Biochemist: The target is a bacterial pyridoxamine 5'-phosphate oxidase N-terminal domain-containing protein: MPKMSTAEVHAFLDEPAHLVRIGTTDDDGWPRVVPTWFRLLDDQVFFTPRHESVFLANLRLDPRLSLSIDEDALPYRKVTVQGTARMVHDVGEDDDWREQYRDIARRYIPEDRVQAYVEGTIDQPRALLSVPLDSSRVTSWRMPVGDEDGTGIWARRYFLPGTKLADRTGRGPIG

The starting binder is a 113-residue nanobody: DVQLVESGGGLVQPGGSLRLSCAASESTFGDKWMAWYRQGPGEQRELVAVITSSDTQLYADSVKGRFTISRDNAKNMVYLLMSNLRPEDTAVYYCNRLGGRPWGQGTQVTVSS

Backbone model:
């Protein structure tokens, strides 16, 4: 299983339109997963929970979280993070970071609609949280690309017909 | 984000070298992760190189061994030394904070056989 290099991880997270899935723990112990918008800046992932969201309340009680970012096309890049959320701006401080909120929205909304989107949601207070990657456990993988060797990994079962690796390995040893 | 100005691009033959420069209008690169990106004709903008706040360098596989990112915090400059240039390196090159916005004008690099 090829790991992505740190540069590949940065490039993937910087691409627009990928959602992050954020895992938190409810107060009764149930896992909760919420997909949301995010951005990379420096080596931090930022996200913007609404003031009444359950996952924000969870993070106030226990700031440990998981992040999952992936894509649903080849080479199926995946980044997972186990880290600790940091409160950058609390609920009620939205005016102090409006431009960062627009920057996040630009990753998901066409430029000519960003202003209308922000204005249409301005009465929904948000917090701004970050997860520093350099103090987190970051794991990544993708399918092999180009001439990379996939022998002896689960990716044998994902090789397209007619690839060099599929031809050489036949059926994988374990499914 | 800081205002950044890229320079040093030009026309070069395959195998040649160029050094790109990135100047900040503000004085504080030292605690930031800085990066070079490029956008070729008809392509998406792609990350090329990163220099961390502790001066560790990271590279895209397509340029590793050929490009060197560096910075001089006293001069508020970030550089990209490009060696052994290939036609596929032809692009507009942009400097920014990793994940940063907005984009500058960029500097054109053209590698022509």

Where do they meet?

Structural biologist: The site includes a target helix carrying T6, A7, E8, H10, A11 and D14, a strand from R39 to L41, and an acidic loop with D42 and D43. The nanobody, numbered sequentially here, lays CDR3 against the strand and loop, while CDR1, CDR2 and framework residues also reach the helix. All the structures and binding outcomes we discuss come from a model rather than from measurement.

Biochemist: The first step substitutes L98→Y in the binder's CDR3. What happens?

Structural biologist: Predicted affinity falls sharply. L98 nestles against target H10, L40 and D42, and its backbone hydrogen-bonds to that of D42. With tyrosine, the nanobody has no reliable placement, which suggests that the larger ring does not fit between helix and strand. The starting sequence remains the working design.

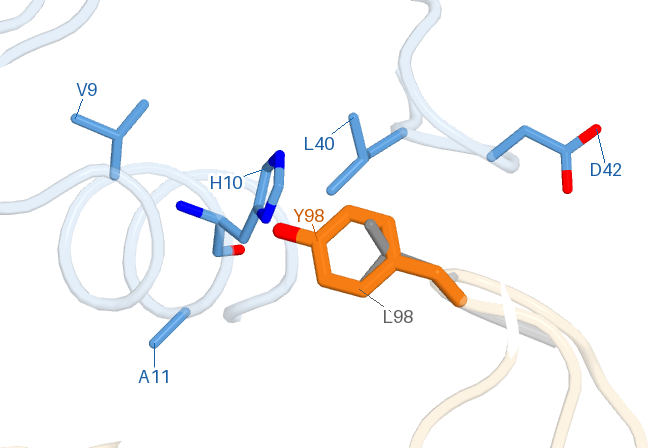
L98→Y is overlaid on the earlier pose, with the old side chain gray, the new one orange, and target residues including H10, L40 and D42 blue. Only one of the repeated predictions is pictured each time, with dashes for its possible hydrogen bonds; only those that persist from model to model count as bonds in the text.

Biochemist: What about W33→F, in CDR1?

Structural biologist: It is predicted to bind much worse. The tryptophan spans target H10, D42 and D43, whereas the variant has no convincing bound arrangement. Phenylalanine is still aromatic, but may be too small to cover both helix and loop.

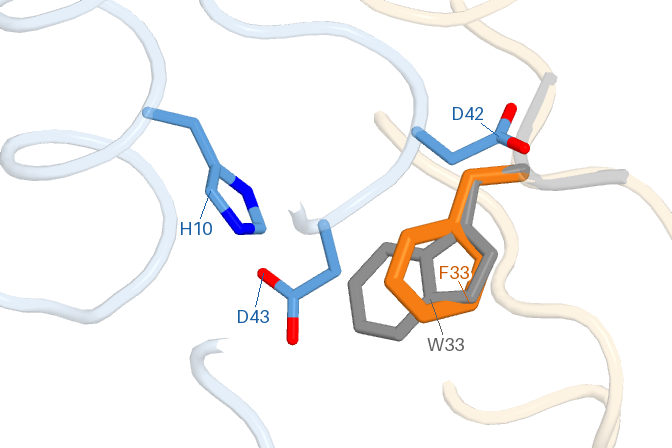
W33→F is laid onto the earlier pose beside target H10, D42 and D43.

Biochemist: And K32→Y in CDR1 together with L58→Y in CDR2?

Structural biologist: Predicted affinity is far lower. Binder K32 only grazes target D42, while L58 rests on target T6. The model cannot place the variant with confidence, and this step alone does not separate the effects of the two rings.

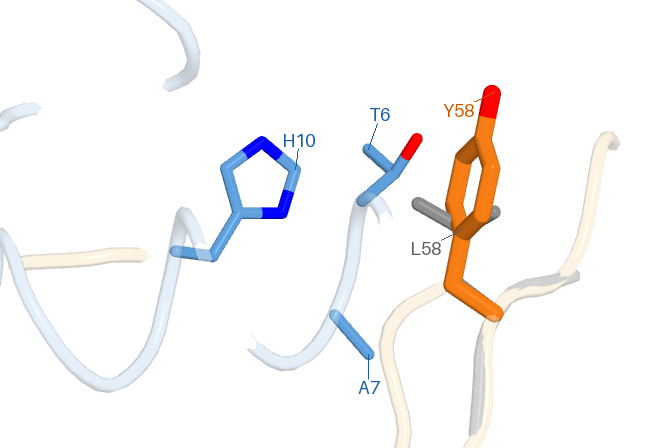
L58→Y is superimposed on the earlier pose near target T6, A7 and H10.

Biochemist: How does G99→A in CDR3 fare?

Structural biologist: That substitution is predicted to be very harmful. G99 makes a backbone hydrogen bond to target R39, and adding just a methyl group leaves the complex uncertain. Glycine may allow a close approach or a backbone conformation that alanine resists.

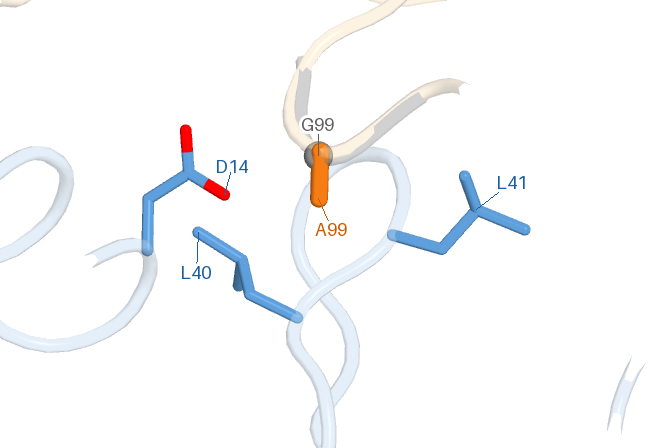
G99→A appears on the earlier pose with target D14, L40 and L41.

Biochemist: What does V50→A do in CDR2?

Structural biologist: Predicted affinity falls steeply. V50 only brushes target H10, yet the alanine variant has no dependable pose. So slight a contact does not explain the loss, though valine might support neighbouring binder side chains.

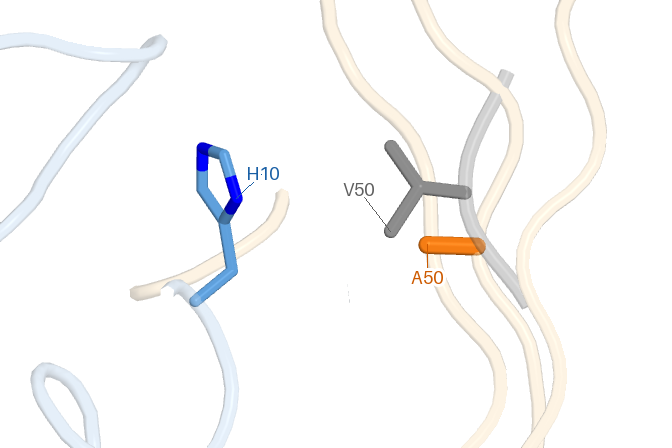
V50→A is shown beside target H10.

Biochemist: And L58→Y by itself?

Structural biologist: It is predicted to bind far worse. Leucine's packing on target T6 gives way to an unresolved interface. This substitution is therefore damaging without K32→Y, whose own effect remains unknown. A compact aliphatic side chain may fit this end of the helix better than a ring.

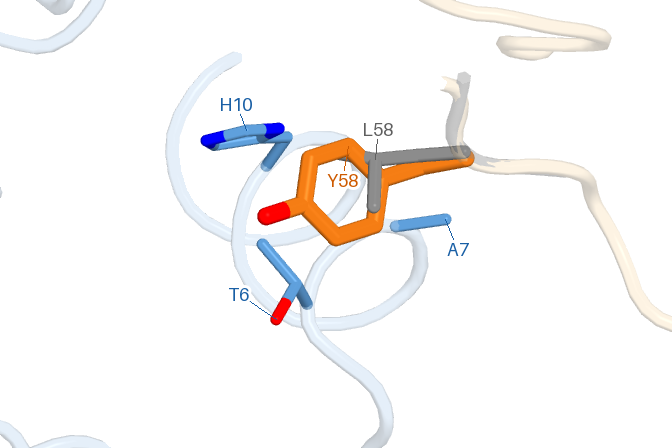
L58→Y is overlaid on the earlier pose with target T6, A7 and H10.

Biochemist: Next, R97→L with G99→S, both in CDR3?

Structural biologist: Together they are predicted to be strongly harmful. Binder R97 lies against target L41 and D42 and forms a salt bridge with D42, while G99 bonds to target R39. No trustworthy pose emerges for the variant. Removing the charge and giving position 99 a side chain could each contribute.

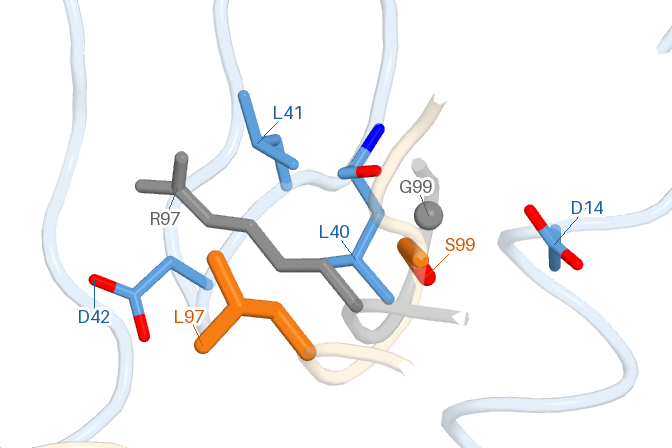
R97→L and G99→S are shown with target D14, L40, L41 and D42.

Biochemist: What comes of L58→K?

Structural biologist: Much lower predicted affinity. Where leucine meets target T6, lysine has no contacts that can be assigned reliably. Both a charged chain and a polar-tipped ring fare poorly here, so I infer a preference for a modest hydrophobic group, which would suit threonine's methyl.

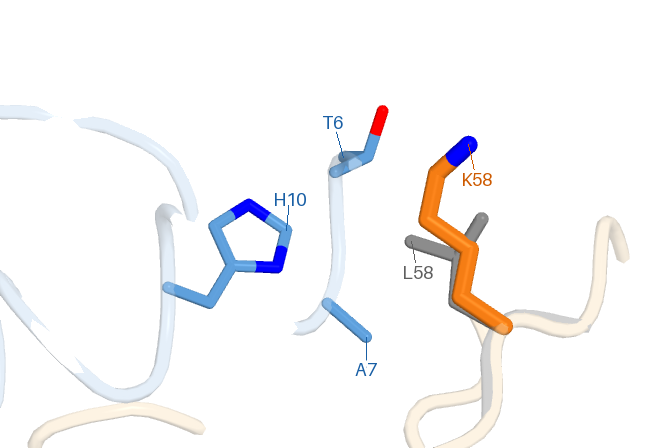
L58→K is laid onto the earlier pose near target T6, A7 and H10.

Biochemist: How about W33→L combined with G99→A?

Structural biologist: The pair is predicted to bind much worse. It alters both the broad contact with target H10, D42 and D43 and the residue bonded to target R39, leaving the binder's position unclear. G99→A is already predicted to be harmful alone, so the leucine's share cannot be judged.

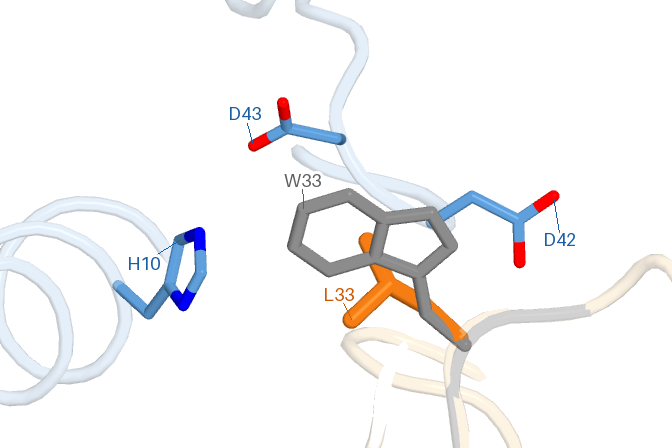
W33→L is superimposed on the earlier pose beside target H10, D42 and D43.

Biochemist: What about S53→P with D55→G, in CDR2?

Structural biologist: Predicted affinity rises. Neither position touches the target consistently, before or after, and elsewhere binder R101 loses its salt bridge to target D14, so the contacts do not explain the gain. Proline and glycine might favor a useful turn, or removing an aspartate might ease the approach to an acidic site. Neither substitution can be credited alone, and both enter the working design.

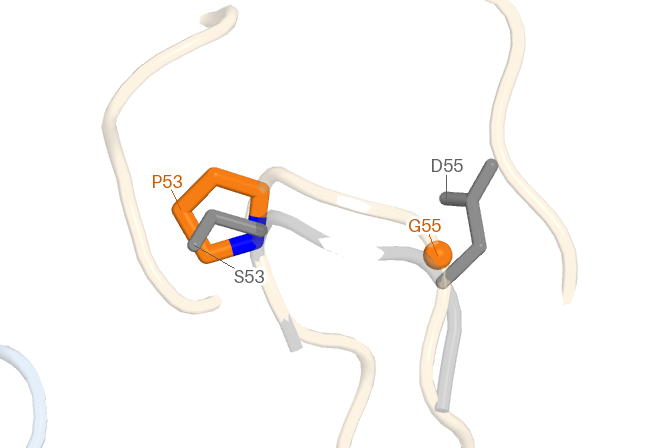
S53→P and D55→G are shown with no target residue near enough to draw.

Biochemist: On that background, what do Y59→P in CDR2 and L98→H do?

Structural biologist: They lower predicted affinity greatly. Binder Y59 skims target A7, and L98 sits against target H10 and L40. The variant cannot be positioned with any assurance. Proline could distort the binder's backbone, while histidine puts a polar ring where leucine offers hydrophobic packing.

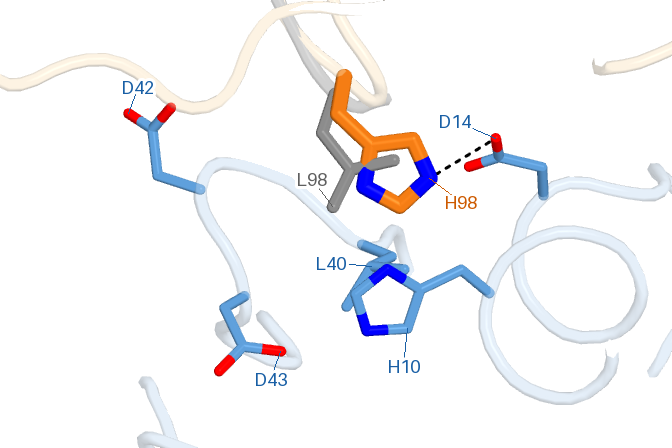
L98→H is shown among target H10, D14, L40, D42 and D43.

Biochemist: And R97→K together with G99→Y?

Structural biologist: That design is predicted to bind far worse. Its pose is too uncertain to say whether the salt bridge to target D42 or the hydrogen bond to target R39 survives. Lysine keeps the charge, whereas tyrosine adds bulk where even alanine is disfavored. I suspect the tyrosine, although this step does not isolate it.

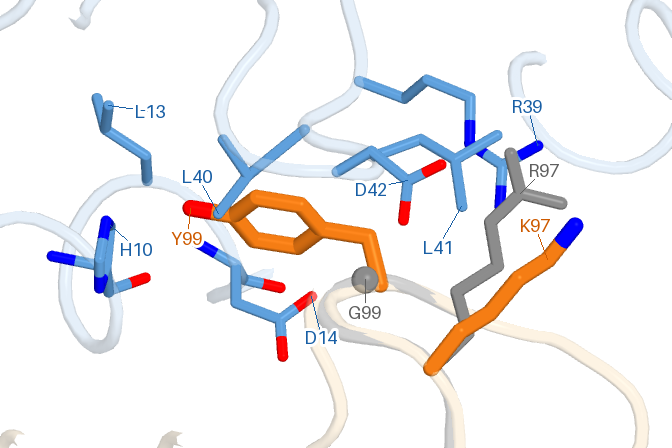
R97→K and G99→Y are overlaid on the earlier pose near target residues including R39, L41 and D42.

Biochemist: What does L98→Y give in the present working design?

Structural biologist: Predicted affinity again falls a long way. Leucine packs against target H10 and L40 and keeps its backbone bond to D42, while tyrosine yields no credible complex. The CDR2 substitutions apparently do not make room for the ring.

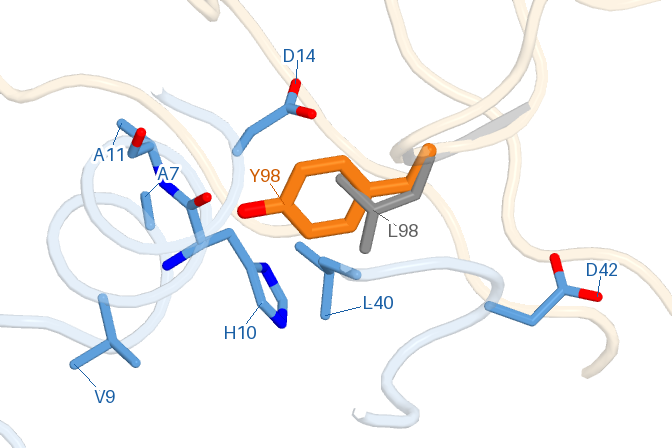
L98→Y appears on the earlier pose with target residues including H10, L40 and D42.

Biochemist: How do Y59→E and L98→F fare together?

Structural biologist: They are predicted to be very harmful. The light touch on target A7 and the packing on target H10 and L40 have no reliable counterparts in the variant. Phenylalanine lacks tyrosine's hydroxyl, so ring shape may be the trouble at binder position 98, but the new glutamate clouds that reading.

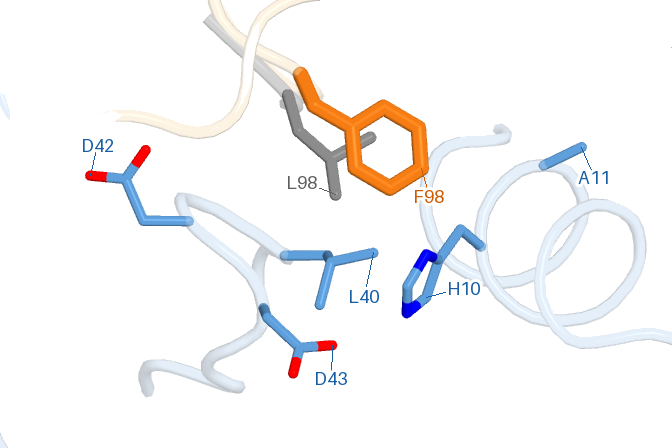
L98→F is shown with target H10, A11, L40, D42 and D43.

Biochemist: And R97→D with L98→Y?

Structural biologist: Predicted affinity is much lower. The original pair covers target H10, L40, L41 and D42, and the new pair leaves the docking unresolved. Aspartate would probably repel target D42, but the tyrosine could account for the result by itself.

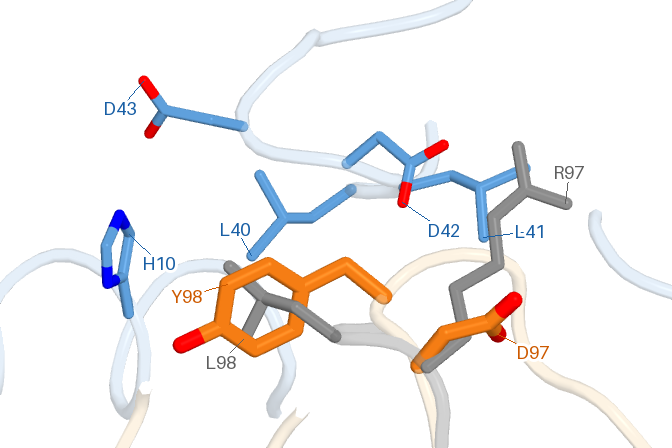
R97→D and L98→Y are laid onto the earlier pose beside target H10 and L40 through D43.

Biochemist: What happens with R97→Q alone?

Structural biologist: It is predicted to bind much worse. Arginine's packing on target L41 and D42 disappears along with its salt bridge. The binder shifts, and glutamine finds no lasting contact. A neutral polar side chain seems to offer neither the charge attraction nor enough hydrophobic surface to hold this spot.

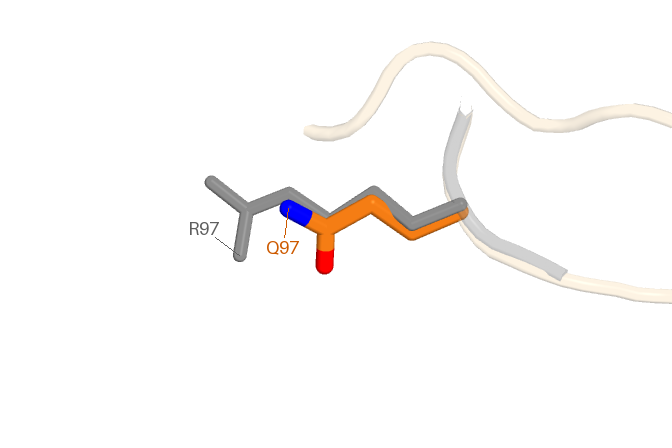
R97→Q is shown with the old binder laid onto the new pose and no target residue within drawing range.

Biochemist: And R97→I alone?

Structural biologist: Predicted affinity is higher. Isoleucine keeps the packing on target L41 and D42, though it cannot form a salt bridge. Binder K32 now lies against target D42 and supplies one instead. Binder L98 also gains contact with target D43, while framework Y37 loses its hydrogen bond to target D14. Plausibly, the branched hydrocarbon suits target L41 while the lysine takes over the charge pairing. The working design now includes I97.

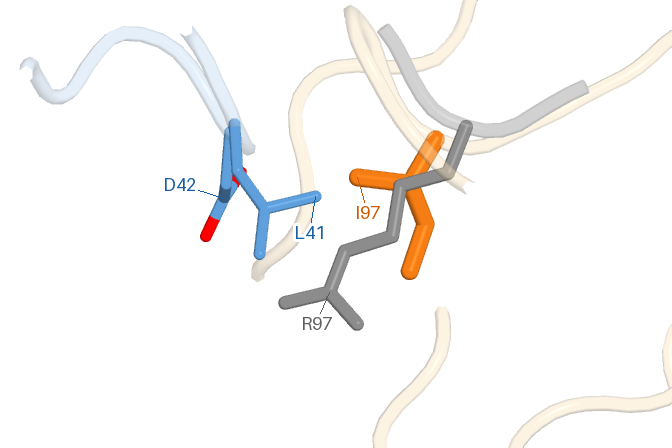
R97→I is shown against target L41 and D42.

Biochemist: From there, what about V50→H with L98→K?

Structural biologist: Predicted affinity falls heavily. Binder V50 lightly touches target H10, and L98 fits against target H10, L40 and D43. With both replaced, no clear binding mode emerges. Despite the nearby aspartates, lysine may be costly to bury, or histidine may crowd the interface. Neither is kept.

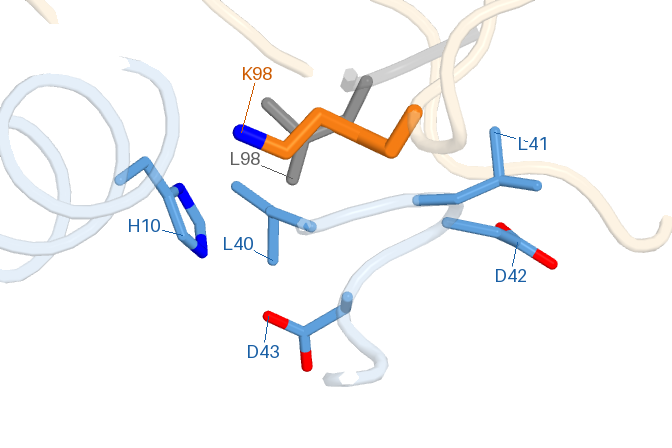
L98→K is overlaid on the earlier pose near target H10 and L40 through D43.

Biochemist: Which design comes out best overall?

Structural biologist: The one carrying S53→P, D55→G and R97→I. It is predicted to bind far better than the start, with moderate confidence in the modelled interface. Its sequence is: DVQLVESGGGLVQPGGSLRLSCAASESTFGDKWMAWYRQGPGEQRELVAVITPSGTQLYADSVKGRFTISRDNAKNMVYLLMSNLRPEDTAVYYCNILGGRPWGQGTQVTVSS

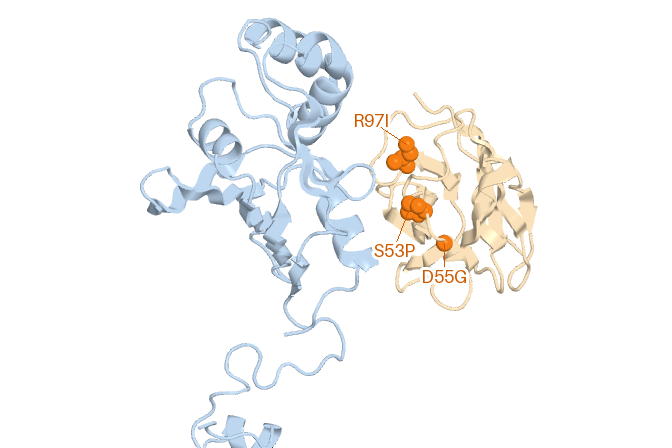
The whole final complex shows the target in pale blue, the binder in pale orange, and side chains that differ from the start as orange spheres.

Biochemist: So what does this target want from a binder?

Structural biologist: The predictions favor a close-fitting CDR3 along the target's R39 to D43 stretch. That means isoleucine at binder position 97 against target L41, leucine at 98 against target H10 and L40, and glycine at 99, with backbone hydrogen bonds to target D42 and R39. From CDR1, they favor the broad W33 ring across helix and loop, with K32 pairing with target D42.

Around that core, the best design has binder L47 on target H10 and A11, binder L58 on target T6, and binder R101 on target D103, although positions 47 and 101 are never varied. In CDR2, the predictions also favor keeping V50 and taking P53 and G55 together, despite little or no direct contact.

They disfavor tyrosine at 98, even a methyl at 99, glutamine at 97, tyrosine or lysine at 58, and smaller side chains at 33 or 50. Acidic as the site is, the modelled preference is for snug hydrophobic packing and backbone pairing, with positive charge placed where it can reach target D42.